Designing a small helical binder for a fungal RNA methyltransferase

The site on this target poses a mixed chemical problem. Oily side chains, which favor burial, lie among acidic ones, which need water or a polar partner. A binder has to cover the first kind without stranding the second.

The target is mitochondrial rRNA methyltransferase 2 from Agaricomycetes, with this sequence: MPFRPTPVVSKGKKSPPSSKQWLSRHFEDPYVRQRLSHPHNYRSRSAFKLLELDDKYTRFLRRPDVRAVVDLGAAPGGWSQVVAAFMGWRDGPEVIGVKEQKKTGFQVESEDDSWGLRQVREGEIPADGSWSTGTTLPEEGGEDRGRGIVVAVDKLRMQPIAGVHSIAMDFLSPEAGALVQEILKAKANSEGKADIILSDMAANTSGNKIRDSQSSLDICEAVWIFASQHLRTAESIGRKRGGVLLLKHFAHPLLQDFRKDFLNPNFQDVLYVKPDASRAESSEGYWLCMGFKGVQA

The starting binder has 83 residues: DDRIEVIDELMKVLQKMIRVRRQAFDDPDSFSDREFKRFRKKLRKVLHRYRDYQHSNKLIKRLFKRLKEQRDFLDDMIEARRR

Predicted structure:
Amino acid sequence: MPFRPTPVVSKGKKSPPSSKQWLSRHFEDPYVRQRLSHPHNYRSRSAFKLLELDDKYTRFLRRPDVRAVVDLGAAPGGWSQVVAAFMGWRDGPEVIGVKEQKKTGFQVESEDDSWGLRQVREGEIPADGSWSTGTTLPEEGGEDRGRGIVVAVDKLRMQPIAGVHSIAMDFLSPEAGALVQEILKAKANSEGKADIILSDMAANTSGNKIRDSQSSLDICEAVWIFASQHLRTAESIGRKRGGVLLLKHFAHPLLQDFRKDFLNPNFQDVLYVKPDASRAESSEGYWLCMGFKGVQA
Amino acid sequence: DDRIEVIDELMKVLQKMIRVRRQAFDDPDSFSDREFKRFRKKLRKVLHRYRDYQHSNKLIKRLFKRLKEQRDFLDDMIEARRR
Repeated sequence: MPFRPTPVVSKGKKSPPSSKQWLSRHFEDPYVRQRLSHPHNYRSRSAFKLLELDDKYTRFLRRPDVRAVVDLGAAPGGWSQVVAAFMGWRDGPEVIGVKEQKKTGFQVESEDDSWGLRQVREGEIPADGSWSTGTTLPEEGGEDRGRGIVVAVDKLRMQPIAGVHSIAMDFLSPEAGALVQEILKAKANSEGKADIILSDMAANTSGNKIRDSQSSLDICEAVWIFASQHLRTAESIGRKRGGVLLLKHFAHPLLQDFRKDFLNPNFQDVLYVKPDASRAESSEGYWLCMGFKGVQA
Repeated sequence: DDRIEVIDELMKVLQKMIRVRRQAFDDPDSFSDREFKRFRKKLRKVLHRYRDYQHSNKLIKRLFKRLKEQRDFLDDMIEARRR
């Protein structure tokens, strides 16, 4: 961690003007307070869930051989920020709170964003490509000194992050999958596949039990099918627990059948994990799937 | 091994049907009645083509169950729109 001089003069406390005023002016500089290199300036509280899971479970994001990560349902980008930081990319300054206006939901927008069933009108996502920083691949090892790349996929656009290539598409479209593979071939590995795939997507509650149950399973199955096509195997990586899928789910008996039939046979380890940052009454949890074997018959 | 190829095809079809259902939930008018009938016809063909594999493997059996549920969704959408 690069060191910054800690102000010895406490904020708001005055000292004799001559000597301590010089120190106070030096360390009260607004740019010092606005330097957004601190890990706590994430776009979403869900970033803390990922940090906790990585720290508690093998530090799977911090492995030096991790060069290709796909973040599904990524907007506004909190998880992508975490991953990019671990891969050595530095976020540029971000003005926290800029253009927050008229947003009253707290966790709802991340749930809505990950559901993918809410209509996305033309006005909600600029169609002109003015946000198309996602078409420019970051240079590996450039001035940010990062490795590899993160590919962030969401129907919603998100603001740029160093080391992250954003795709404003439905991850289920064949075009999105092809584009992910193309980007990863250019920047990460000859297979064009990910070392890690992350999904914090969840079904929205519609109030219809049948629809909600089907939507929950659809999301998990959609993410699994994407991973089956785009995740590197442990053998290809050359590491027993390489090839990682982190998949959000809510506790439900039907999802246990999904885990048993689609996840357990195809990974070396499948762990149920629940971050402390999740609210205790939430049925939210994650499956950390490690050591992808390829699809087993 | 034929089962791997069947699994790959069934997963591709399931991915398409999931996309269709999610889009239909998001905007029921995003597909025409003819498009829903076309999706159902294609799905029925896949289920028929691989029917002999349905019980040969636990994963294939699971994929068939999920595809049949997607077919039932399409049936429901087609029936509901006739009203």

All structures and binding outcomes here are computational estimates, and none has been measured. Each variant edits the binder and is compared with the best design so far, initially the starting one.

Problem. In the binder's first helix, R21 forms a salt bridge with target D218 and a hydrogen bond with Q214, while F25 touches target R211. Assume R21H and F25Y are introduced. Is binding predicted to drop?

Solution. Yes, sharply, and no reliable bound structure emerges. Histidine is shorter than arginine and mostly uncharged, so it may forfeit the salt bridge, but the two edits cannot be judged separately. Neither is kept.

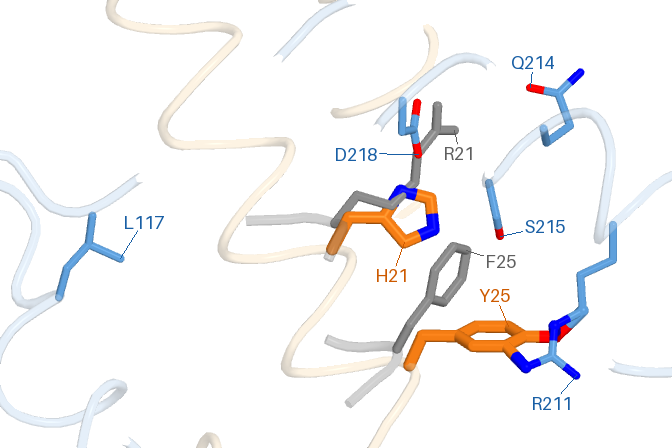
R21H and F25Y near target R211, Q214 and D218, with old side chains gray, new ones orange and target residues blue. Each close-up shows one of several predicted models, with close polar atoms joined by dashes; the text follows the consensus of the predictions, so the two can differ.

Problem. Binder R62, in the third helix, pairs with target E221 and D261 and rests against D257 and F262. Is predicted binding preserved with R62Q?

Solution. Yes, essentially. Glutamine gives up the salt bridges but still touches D261 and F262, and binder L59 and R66 gain packing on the target, perhaps compensating. With no clear gain, R62 stays.

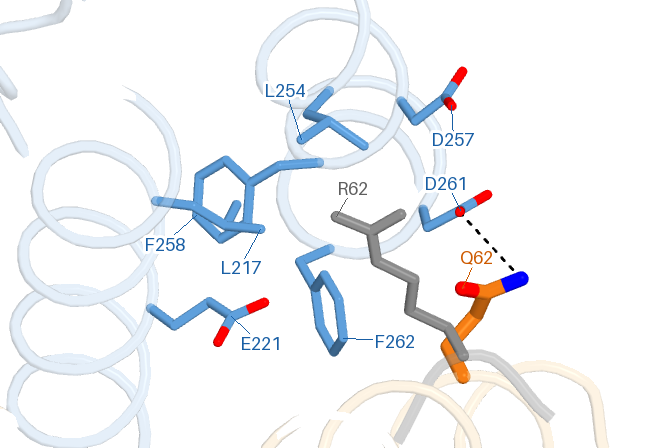
R62Q beside target E221, D257, D261 and F262.

Problem. Binder R22, in the first helix, leans on target L172. With R22W, would the modelled binder hold on more firmly?

Solution. No, less firmly. Tryptophan adds contact with target D218 and I219, but binder I18, R21 and F25 each lose some packing. The bulky ring probably disturbs its neighbors, and the edit is dropped.

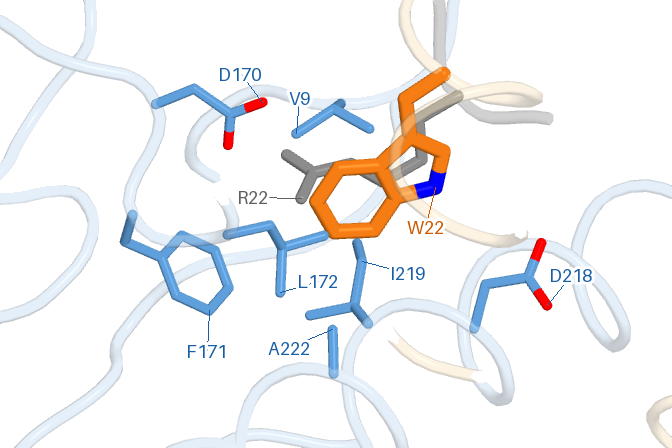
R22W near target L172, D218 and I219.

Problem. Binder R19, in the first helix, pairs with target D170 and touches L172 and S173. Binder R66, in the third, bridges target D218 and E221 and touches L217. What predicted verdict would you give R19L with R66W?

Solution. Strongly unfavorable, with no dependable placement of the binder. Both edits take a positive partner away from target acids, a plausible cause, though either could dominate. Both are discarded.

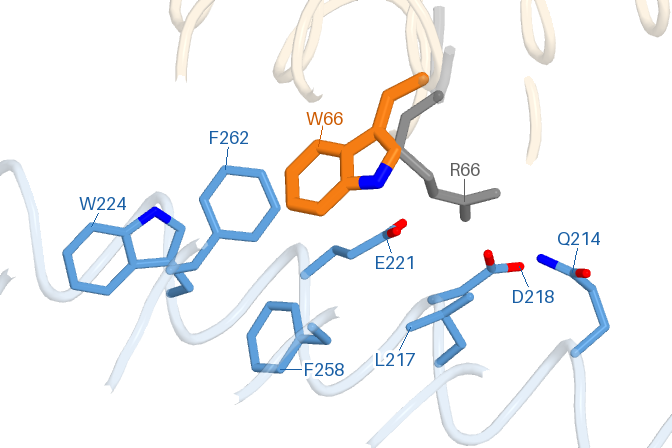
R66W near target L217, D218 and E221.

Problem. Binder N57, in a loop, hydrogen-bonds to the backbone of target A297. In the model, does N57D tighten or loosen the complex?

Solution. It loosens it. Aspartate still touches A297, but the hydrogen bond is gone. Asparagine's amide can donate a hydrogen bond and charged aspartate cannot, which likely explains the loss. N57 stays.

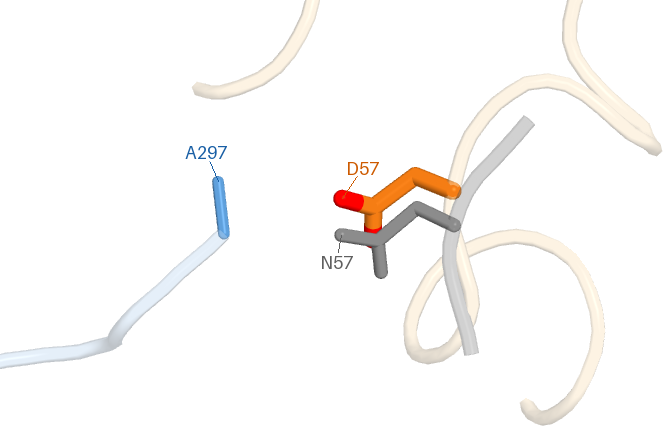
N57D beside target A297.

Problem. Along the binder's first helix, M11 and L14 lie on target I225, and I18 on D218, E221 and A222. Assume M11F, L14H and I18H are introduced, along with N57V at the loop's hydrogen bond. Is binding predicted to drop?

Solution. Yes, steeply, leaving no trustworthy bound arrangement. Polar histidines may suit this oily helix face poorly, and valine's side chain cannot hydrogen-bond, but no single edit can be blamed. None is kept.

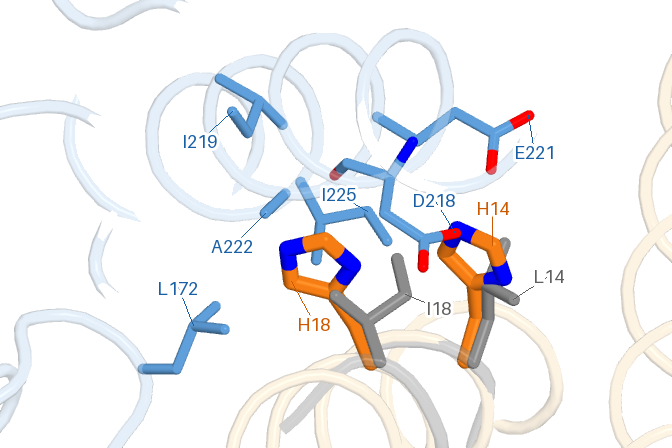
L14H and I18H laid onto the earlier design's pose, near target D218, E221, A222 and I225.

Problem. Binder R62 still pairs with target E221 and D261. Is predicted binding preserved with R62E?

Solution. No, it is greatly reduced, and the model finds no convincing complex. Since neutral glutamine was tolerated, the likely trouble is repulsion between glutamate and the surrounding target acids. The edit is rejected.

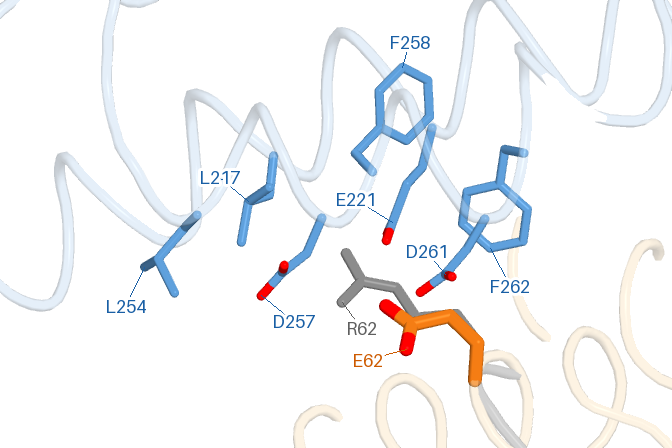
R62E laid onto the earlier design's pose, among target E221, D257 and D261.

Problem. Binder Q15, in the first helix, touches target I225. Binder R21 and R66 both pair with target D218, which binder Q70, in the third helix, only grazes. With Q15Y, R21N, R66Y and Q70Y, would the modelled grip be firmer?

Solution. No, far weaker, with no reliable docking. Removing both arginines from D218 is a reasonable suspect, although the individual effects are unknown. All four edits are dropped.

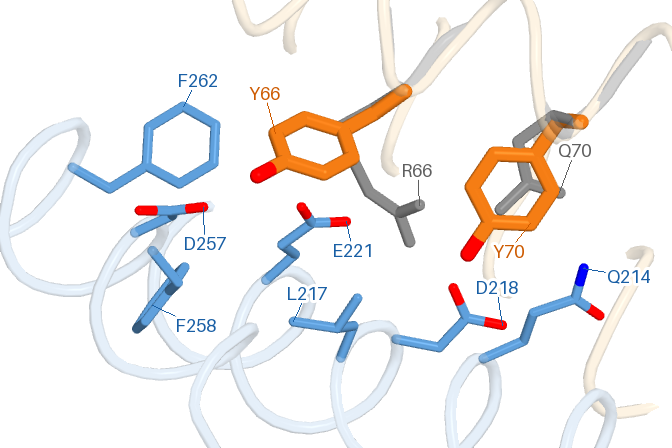
R66Y and Q70Y laid onto the earlier design's pose, near target L217, D218 and E221.

Problem. Binder I7, early in the first helix, rests on target A297, and binder R19 pairs with target D170. What predicted verdict would you give I7N with R19A?

Solution. Unfavorable. Asparagine only brushes target Q296 and A297, while alanine keeps contact with L172 but loses D170 and S173. Either loss could matter, and the pair is set aside.

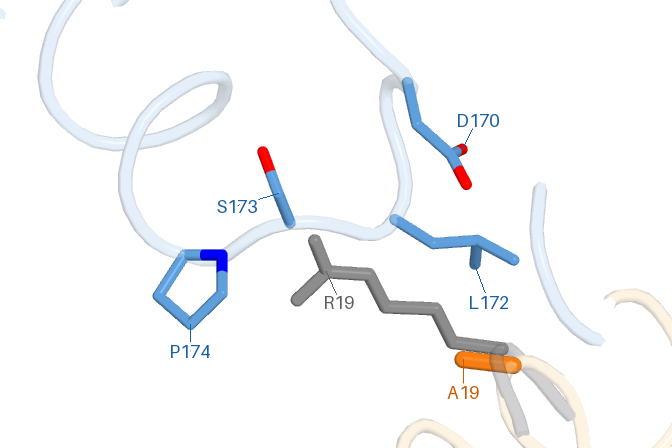
R19A near target D170, L172 and S173.

Problem. Binder L59, in the third helix, sits against target F262. In the model, does L59Q tighten or loosen the complex?

Solution. It tightens it. Glutamine keeps the F262 contact and hydrogen-bonds to target N266 and the backbone of Q296. Its amide apparently satisfies polar groups that leucine cannot. Elsewhere, binder D26 gains a salt bridge with target K155, while binder I7 slips off A297. This variant becomes the best design so far.

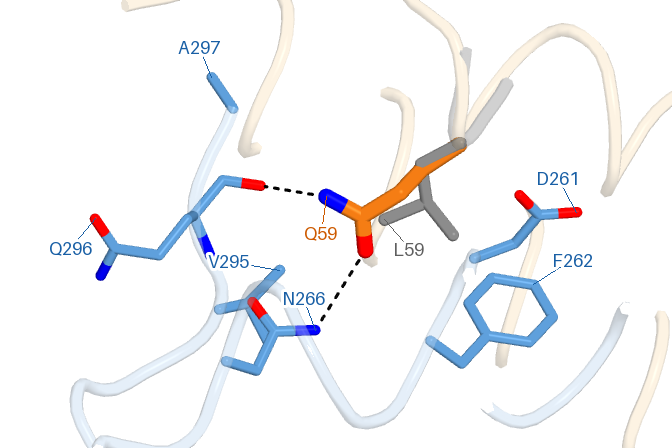
L59Q beside target F262, N266 and Q296.

Problem. In this updated design, binder R21 retains its salt bridge with target D218. Assume R21Y is introduced. Is binding predicted to drop?

Solution. Yes, by a lot. Tyrosine finds no lasting target contact, and binder R62 also loses its bridge to target D261. This lone edit suggests that the arginine's reach and charge matter. R21 stays.

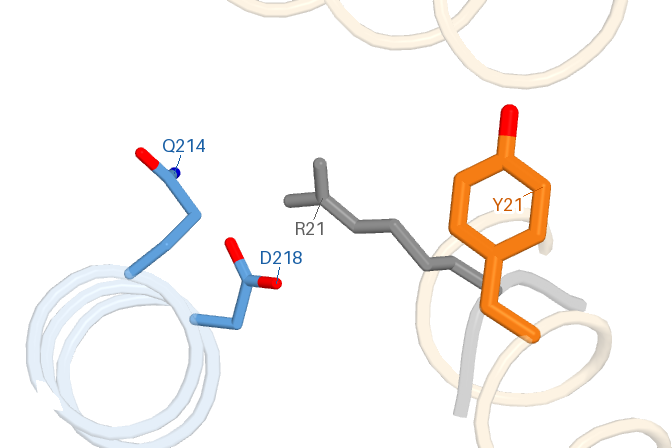
R21Y near target Q214 and D218.

Problem. Binder N57 still hydrogen-bonds to the backbone of target A297. Is predicted binding preserved with N57W?

Solution. No, it is much reduced. Tryptophan lies against A297 without the hydrogen bond, and binder M11 loses contact with target V295. As with aspartate, mere contact seems a poor substitute for a well-placed amide. N57 stays.

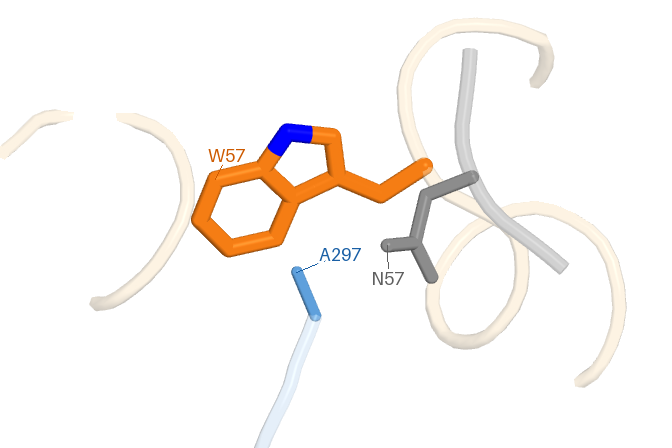
N57W beside target A297.

Problem. Binder Q15 now touches target L172 and I225, and binder D26, farther along the first helix, pairs with target K155. With Q15F and D26E, would the modelled binder hold on more firmly?

Solution. Yes, much more firmly. Phenylalanine nestles among target F171, L172, A222, I225 and F226, while glutamate keeps the K155 bridge. Filling that hydrophobic pocket is the likelier explanation, though neither edit is tested alone. Both join Q59 in the best design so far.

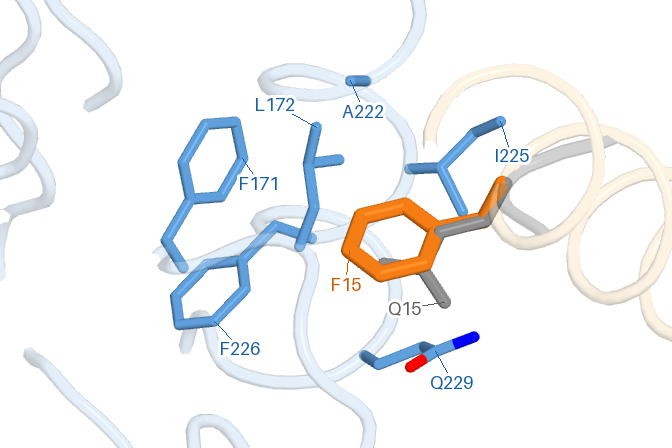
Q15F among target F171, L172, A222, I225 and F226.

Problem. Binder R19 now touches target L172 and S173 without a salt bridge, and binder R22 rests on L172 near the like-charged target K155. Binder K45, in the second helix, has no persistent target contact, while binder R62 pairs with target E221 and D261. What predicted verdict would you give R19A, R22L, K45A and R62Y?

Solution. Favorable. Tyrosine hydrogen-bonds to E221 and lies against target D257, F258, D261 and F262. Leucine settles on target S215 and D218, possibly also easing repulsion from K155. Binder A19 scarcely reaches L172, and A45 stays clear of the target. Binder K65 gains a bridge to D257, and binder Q59 shifts from F262 to target P265. Credit cannot be divided, and R19A, seen earlier in a losing pair, may simply be tolerated. All four edits are kept.

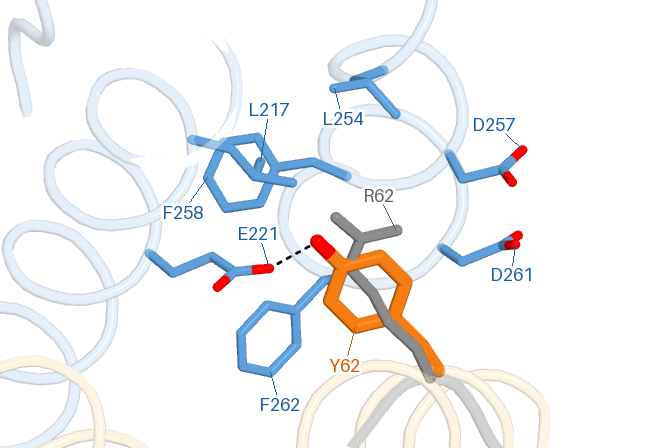
R62Y beside target E221, D257, F258, D261 and F262.

The best design overall carries Q15F, R19A, R22L, D26E, K45A, L59Q and R62Y, and is predicted to bind far better than the start: DDRIEVIDELMKVLFKMIAVRLQAFEDPDSFSDREFKRFRKKLRAVLHRYRDYQHSNKQIKYLFKRLKEQRDFLDDMIEARRR

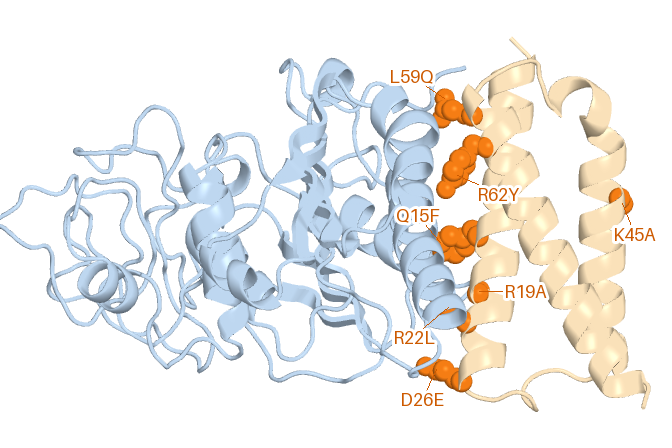
The final complex, with the target pale blue, the binder pale orange and side chains that differ from the start as orange spheres.

The predictions favor a hydrophobic first-helix face, with binder M11, L14 and I18 covering the target around A222 and I225, and F15 in the pocket by F171 and F226. They favor arginine at binder position 21 for target D218, and an acid at 26 facing target K155. Binder R66 pairs with target D218 and E221, though it is never edited alone. Amides suit binder positions 57 and 59, where they bond to the target's terminal backbone. Position 62 accepts arginine, glutamine or tyrosine, with tyrosine in the best combination. The predictions argue against negative charge at 57 or 62, tyrosine at 21, and tryptophan at 22 or 57.